Designing a minibinder against a Breznakia DUF3284 protein

The target is a DUF3284 domain-containing protein from Breznakia, possibly a single domain of it. Its site combines a helical face, bearing phenylalanines and lysines, with neighboring strands and loops.

Target sequence: MIVKKELHVSDKEFFDYILNNLHKELKRIVSRNIKRSDIKEGYTFVKRYKQGNATIEIDCKIEELDIPKAYKLVMSTPKTDQIIAHRVTKIDDDHIELEYEEDVISKSLYVKLNKFFKGSSARKKMEKTLDMLEFEIISKKK

Starting binder, 69 residues: NSSSSSESDDEVVDDPETDALVDEILELTFEMMDSGVPDPEKIARIRELLSQLNIANQRVIIMVVYNYL

Folding the sequences together gives this model.
């Protein structure tokens, strides 16, 4: 799934919001002592989920971090990669074009997952999420 | 037929029970995405359905679906 959307925020504001949220998440799941400066291209971490009596581990890597242009995260299991990518084109000082990509590369359940990501519901949810993100950034400026 | 490429059977192994479990998980996820409202009963149902999948399929579904919950 690829979503292209214009946001009425600066490239710096967009990436500050994204990285602040990532930093907060990493402090919860990795270590409360993680500094914003520790978050660099190539950084790896593990997300863990309790599911019944099992702990599900998902390996994560920041594949690309080129502020304020690009941020790409790869989440992996033995047979499946999920890619989440952001690419930003600056339109002017208060306006960007965001290209958001979410793809799954898997032979396991691929048909069902591909149908899910290419469906209009997933696209609409992401578009609403980006609208909410824009609103939060604009609101915090004040 | 082209599906006779049996050397790739492990790519798409859709036994009817696994197929039905995954369909119901995705349907419940779509319902919550469309409504925009978290539903604890649907979340609990998704967790129950996940427990009936093998670990490999649980990992894939959790990785993909929980971003939308």
């Amino acid at each position: 799934m690829i979503v292209k959307k214009e946001l009425h925020v600066s490239d710096k504001e967009f990436f500050d919001y994204i990285l602040n949220n990532l930093h907060k998440e990493l402090k919860r799941i990795v270590s409360r002592n993680i500094k914003r400066s520790d978050i660099k291209e190539g950084y790896t971490f593990v997300k863990r989920y309790k599911q019944g009596n099992a702990t599900i581990e998902i390996d994560c890597k920041i594949e690309e971090l080129d502020i304020p242009k690009a941020y790409k995260l790869v989440m992996s299991t033995p047979k499946t990669d999920q890619i989440i990518a952001h690419r930003v084109t600056k339109i002017d000082d208060d306006h960007i074009e965001l290209e958001y990509e979410e793809d799954v590369i898997s032979k396991s359940l691929y048909v069902k997952l591909n149908k899910f990501f290419k469906g209009s519901s997933a696209r609409k949810k992401m578009e609403k999420t980006l609208d909410m993100l824009e609103f939060e950034i604009i609101s915090k400026k004040k | 037929n082209s599906s006779s490429s049996s050397e790739s059977d492990d790519e798409v192994v859709d036994d009817p029970e696994t197929d039905a479990l995954v369909d119901e998980i995705l349907e419940l996820t779509f319902e919550m995405m469309d409504s925009g409202v978290p539903d604890p009963e649907k979340i609990a149902r998704i967790r129950e359905l996940l427990s009936q999948l093998n670990i490999a399929n649980q990992r894939v579904i959790i990785m993909v679906v929980y971003n939308y919950l």

All structures and binding outcomes here are computed, and none has been measured. Each candidate is compared with its parent, the best design so far. Swaps always refer to binder residues.

The first candidate carries Phe30Glu, and predicted binding improves. In the binder's second helix, glutamate rests against target Phe116 and Ser121, just as phenylalanine does. The contacts do little to explain the gain, although a negative charge may suit this lysine-rich face. Glu30 is carried forward.

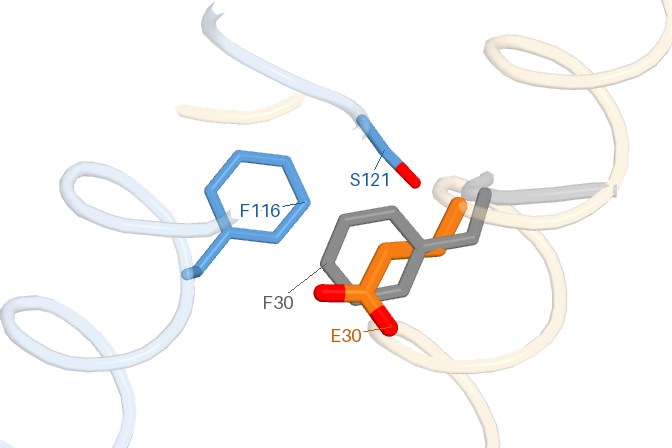
Phe30Glu beside target Phe116 and Ser121, with the old side chain gray, the new one orange and target residues blue. Throughout, dashed lines are the polar contacts of just the one model drawn; some don't hold up in repeat predictions, and the text doesn't count them.

Against the target, Asp23Asn makes for a worse predicted binder. Asp23, also in the second helix, forms a salt bridge with target Lys112. Asparagine is similar in size but uncharged, and the complex can no longer be modelled reliably, suggesting that the charge pair matters. Asp23 stays.

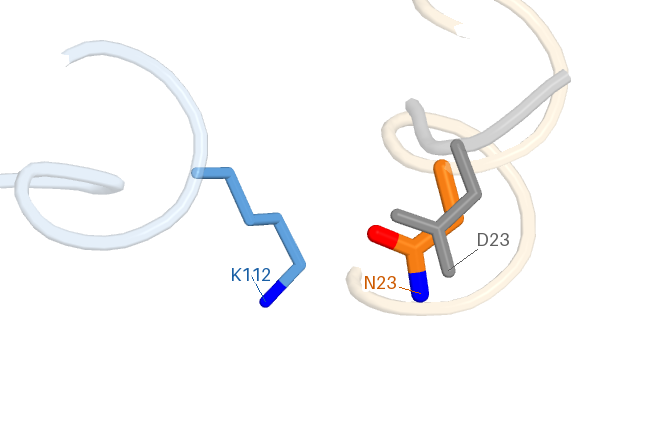
Asp23Asn beside target Lys112.

With Arg59Lys applied, binding is expected to strengthen. Both side chains lie against target Ile56 and Thr77 from the binder's fourth helix. Lysine keeps the charge with a smaller tip, which may fit more easily, though the unchanged contacts cannot confirm this. Lys59 joins the parent.

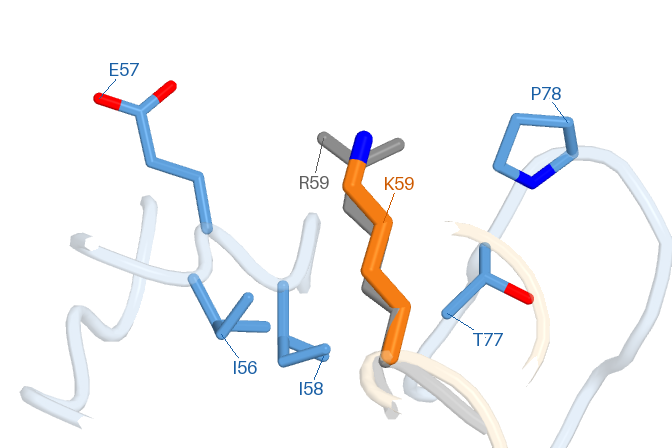
Arg59Lys with target Ile56, Ile58 and Thr77.

According to the prediction, Asp23Glu with Met63Phe makes the binder far worse at holding the target. The parent's Met63, in the fourth helix, nestles among target Ile58, Met75, Ser76, Thr77, Thr80 and Gln82. A rigid ring there, or a longer acid facing target Lys112, could spoil the fit, but no dependable arrangement emerges to tell which. Both swaps are dropped.

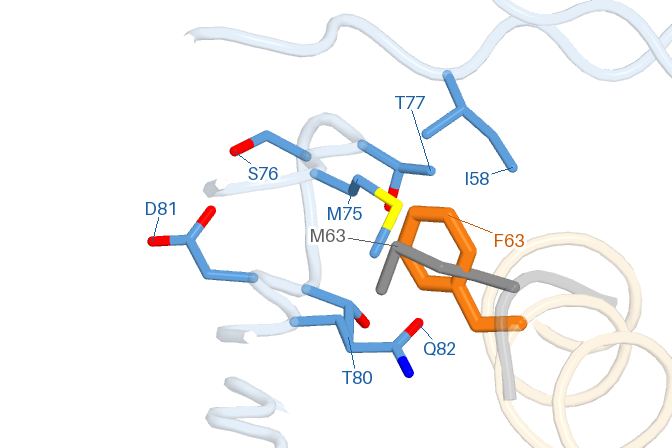
Met63Phe with target Ile58, Met75, Thr77, Thr80 and Gln82.

For Tyr66Asp, the direction of predicted binding is downward. Tyr66, in the fourth helix, leans on target Tyr49. Aspartate still touches that ring, hydrogen-bonds to it and adds a salt bridge with target Lys47. These bonds apparently fail to repay the loss of a broad aromatic surface, and Tyr66 stays.

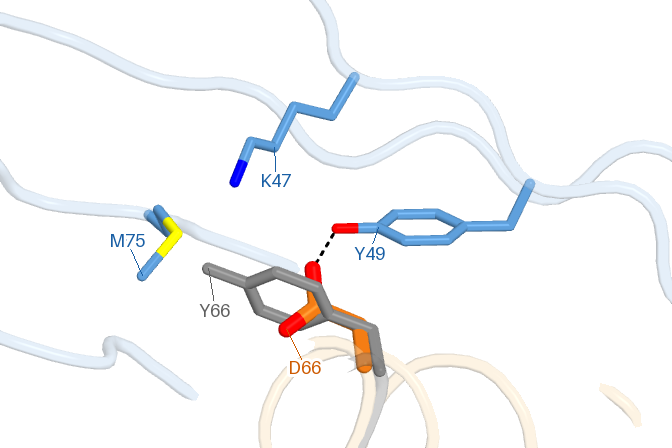
Tyr66Asp with target Lys47 and Tyr49.

Thr29Val with Met63Phe is predicted to weaken binding relative to the parent. In the second helix, valine keeps threonine's contact with target Phe116. Phe63 loses target Ser76 but gains a backbone hydrogen bond to Gln82. The binder shifts, giving up contacts with target Gln51 and Ser108 and between its Val60 and target Thr80. Crowding by the ring is plausible but unproven, and neither swap is kept.

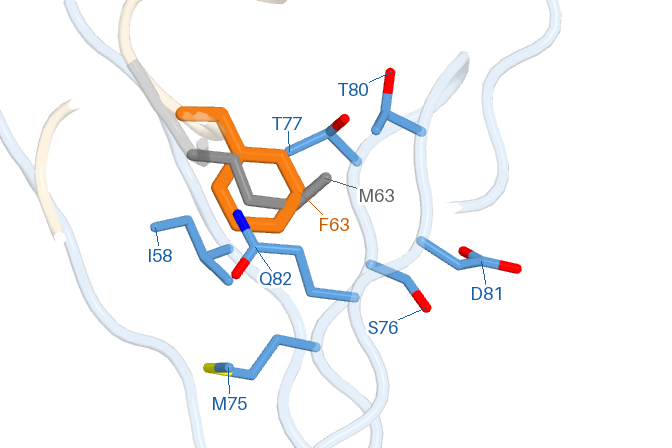
Met63Phe with target Met75, Ser76, Thr80 and Gln82.

The next swap is Asp34Glu, and predicted binding worsens. Both acids hydrogen-bond to target Ser121 from the second helix, and glutamate also presses against it. The contacts show no defect; perhaps the longer chain pays more to be held still. Asp34 stays.

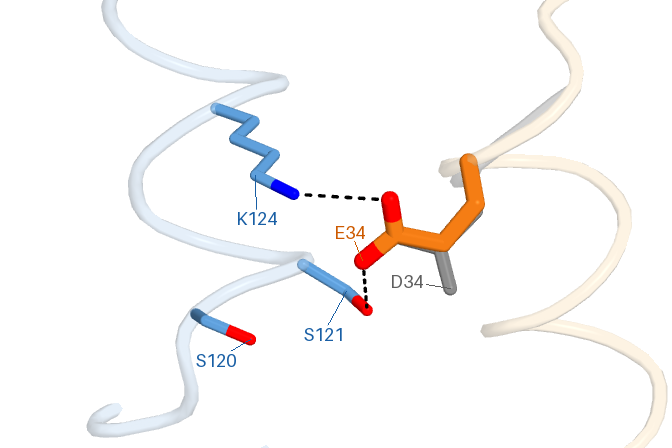
Asp34Glu with target Ser120, Ser121 and Lys124.

Glu30Lys makes for a worse binder in the model. Lysine still touches target Phe116 and Ser121, while binder Asn57 loses its hydrogen bond to target Ser108. Since glutamate outperforms both phenylalanine and lysine here, a preference for negative charge is a reasonable inference. Glu30 remains.

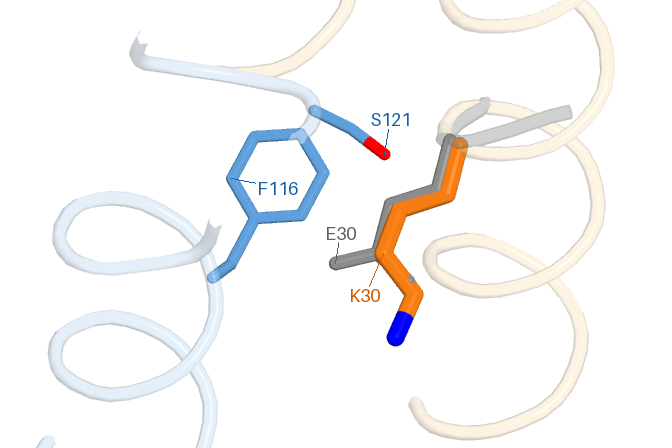
Glu30Lys with target Phe116 and Ser121.

With Asp23Trp and Thr29Phe applied, predicted binding is greatly reduced. Bulky rings replace the acid paired with target Lys112 and the small residue against target Phe116, and the binder's placement becomes uncertain. Blame cannot be divided, although the same uncertainty accompanies Asn23 and Glu23. The parent stands.

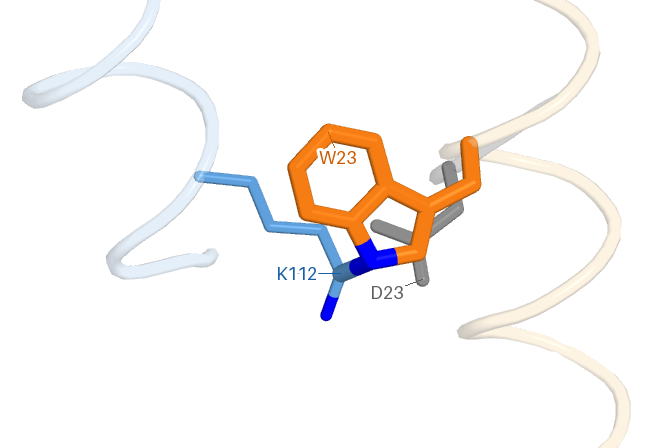
Asp23Trp beside target Lys112.

According to the prediction, Asp14Glu with Val60Ile makes the binder better at holding the target. Asp14, in a loop, has no lasting partner, whereas glutamate hydrogen-bonds to target Ser108 and touches Leu109. In the fourth helix, isoleucine keeps valine's contact with target Thr80 and reaches Thr77. Either extra carbon could help by extending reach, and both swaps are carried forward.

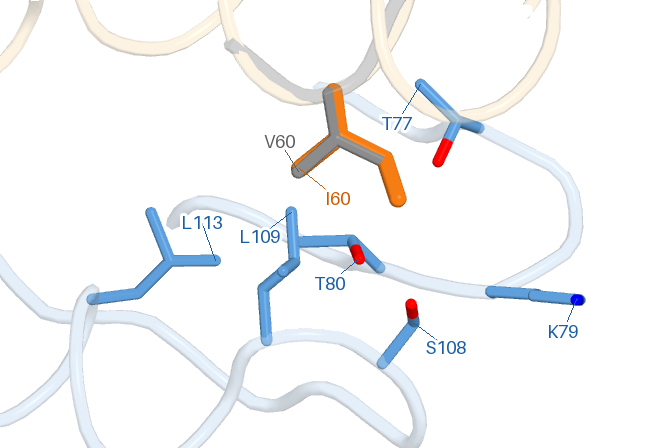
Val60Ile with target Thr77, Thr80 and Leu109.

For Lys59Arg with Ile61Leu, predicted binding moves downward. Arginine spreads onto target Ile58 and Pro78, but leucine only grazes target Leu109 and Leu113, where isoleucine sits firmly on Leu109. Arg47, in the binder's third helix, loses hydrogen bonds to target Lys50 and Gln51. The result agrees with the earlier preference for lysine and leaves leucine's share unknown. Neither swap is kept.

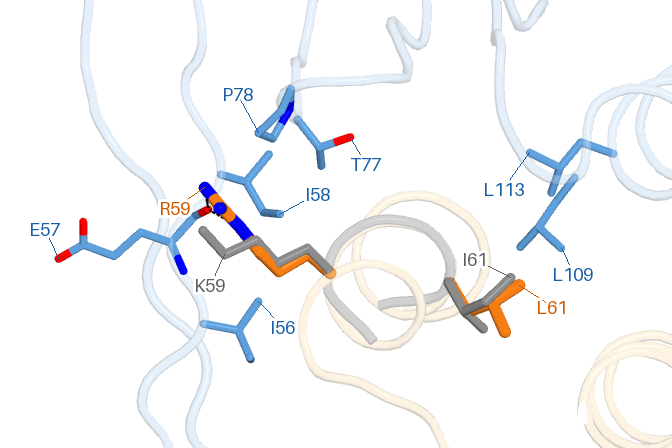
Lys59Arg and Ile61Leu with target Ile56, Ile58, Thr77, Pro78, Leu109 and Leu113.

Asn67His is predicted to bind more weakly than the parent. Asn67, in the fourth helix, has no consistent partner, while histidine touches target Ile84 and hydrogen-bonds to Glu102. Binder Tyr68 gains contacts too, but Arg47 loses a hydrogen bond to target Gln51. Gains at one end may cost fit elsewhere. Asn67 stays.

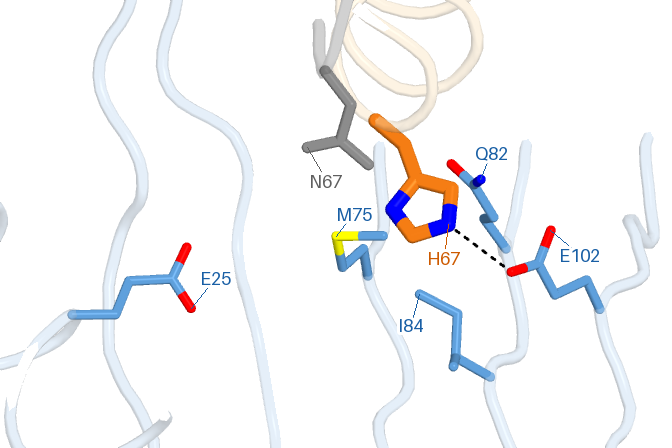
Asn67His with target Gln82, Ile84 and Glu102.

The next candidate carries Lys59Val, and predicted binding worsens sharply. Valine still meets target Ile56 and Thr77, yet binder Arg47 loses its hydrogen bonds to target Lys50 and Gln51. A short, branched, uncharged residue may seat the binder differently against these strands. Lys59 stays.

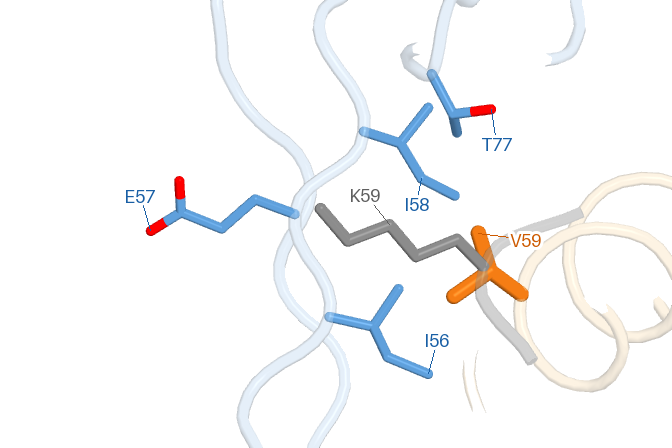
Lys59Val with target Ile56 and Thr77.

Against the target, Ile60Thr with Tyr66Glu makes for a far worse predicted binder. Threonine hydrogen-bonds to target Thr77 and Thr80, and glutamate still touches Tyr49. Binder Glu14 gains a salt bridge with target Lys79, while Met33 and Arg47 let go of target Lys125 and Lys50, respectively. Both swaps remove nonpolar surface, so either could be responsible, and both are dropped.

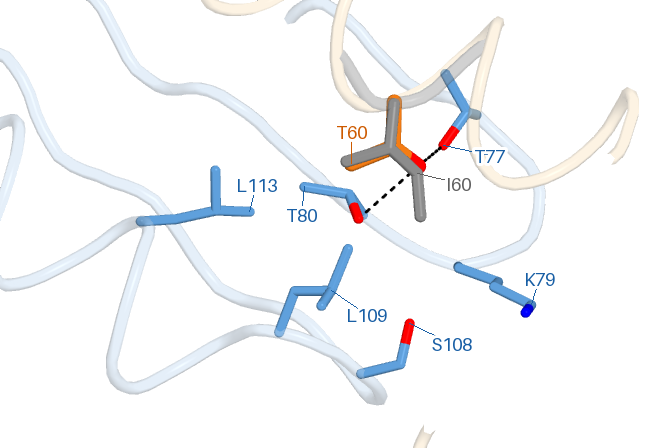
Ile60Thr with target Thr77, Lys79 and Thr80.

With Met33Ala applied, binding is expected to fall steeply. From the second helix, methionine spans target Phe116, Ser121, Ala122 and Lys125; alanine merely brushes Lys128. Neighboring binder Asp34 also loses its hydrogen bond to target Ser121. The long side chain probably anchors this end of the helix, and it is retained.

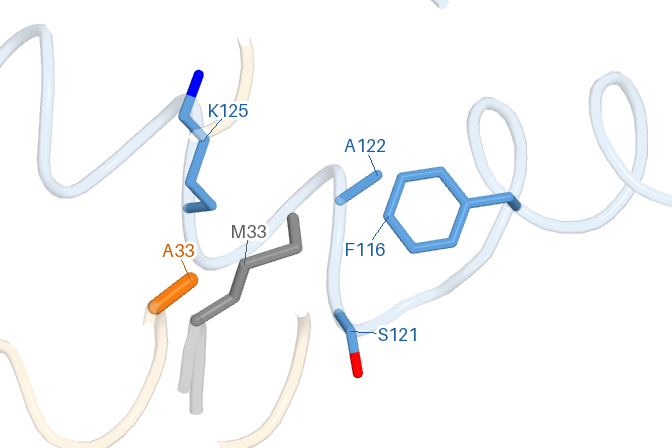
Met33Ala with target Phe116, Ser121, Ala122 and Lys125.

According to the prediction, Lys59Tyr makes the binder much worse at holding the target. Tyrosine keeps target Ile56 and Thr77 and adds Glu57, but binder Arg47 again loses hydrogen bonds to target Lys50 and Gln51. With arginine, valine and tyrosine all inferior, this position seems to favor a slender, flexible, positive side chain. Lys59 remains.

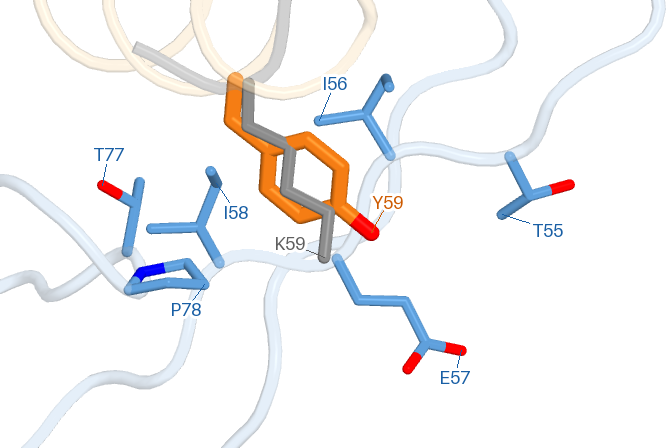
Lys59Tyr with target Ile56, Glu57 and Thr77.

For Ile61Met with Tyr68Ala, the predicted direction is upward. Methionine preserves the contact with target Leu109. Near the binder's C-terminus, tyrosine touches target Lys125, whereas alanine touches Phe116. Binder Asn67 now settles against target Met75 and hydrogen-bonds to Gln82, although Arg47 loses a bond to target Gln51. The fourth helix may seat better, but the swaps cannot be credited separately. Both are carried forward.

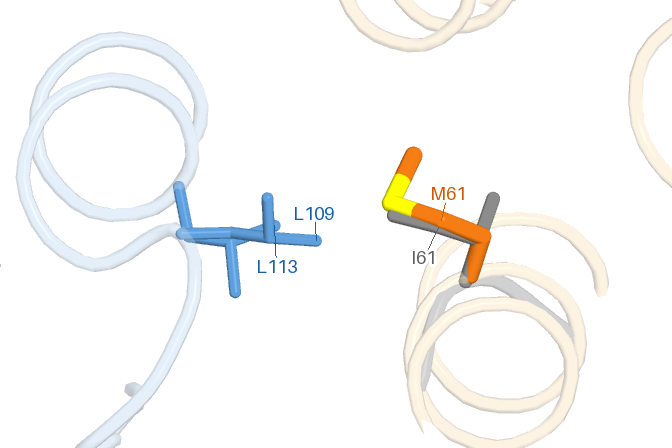
Ile61Met with target Leu109 and Leu113.

Leu26Glu is predicted to bind far more weakly than the parent. Both side chains lie against target Lys112 and Phe116 from the second helix, and glutamate forms no salt bridge. The likely cost is placing an unpaired charge on nonpolar surface that leucine covers well. Leu26 stays.

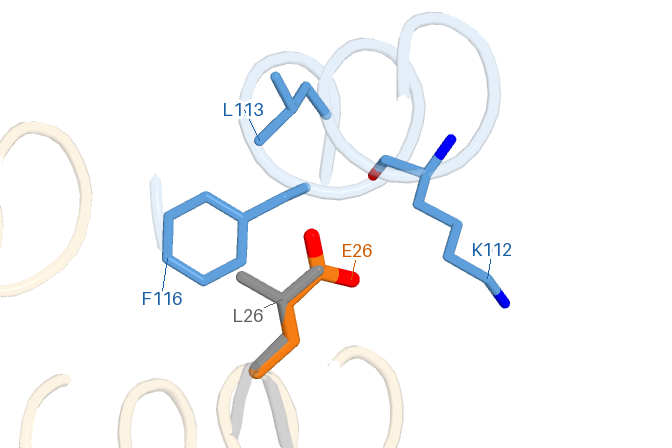
Leu26Glu with target Lys112, Leu113 and Phe116.

The best design therefore carries Asp14Glu, Phe30Glu, Arg59Lys, Val60Ile, Ile61Met and Tyr68Ala. Its interface is modelled with confidence, and its predicted binding is far better than that of the starting binder.

Final sequence: NSSSSSESDDEVVEDPETDALVDEILELTEEMMDSGVPDPEKIARIRELLSQLNIANQKIMIMVVYNAL

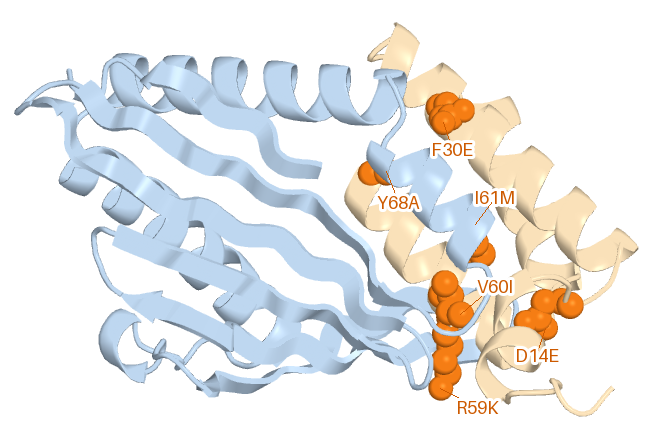
The final complex, with the target pale blue, the binder pale orange and side chains that differ from the start as orange spheres.

On the target's helical face, the predictions favor nonpolar cover for Phe116, supplied by binder Leu26 and the long Met33. They favor acids alongside: Asp23 paired with target Lys112, and Glu30 and the short Asp34 at target Ser121.

Against the strands, they favor binder Lys59 on target Ile56 and Thr77, and aromatic Tyr66 on target Tyr49, with binder Arg47 still bonded to target Lys50. Flexible Met63 and nonpolar Ile60 near target Thr80, Glu14 and Met61 at target Leu109, and a small Ala68 also belong to the favored design, though their evidence comes only from paired swaps.

The predictions argue against replacing Asp23 or Lys59, shortening Met33, putting an acid at position 26 or 66, and reversing the charge at position 30. Added hydrogen bonds or salt bridges are no guarantee of better predicted binding, particularly when they come at the expense of nonpolar packing.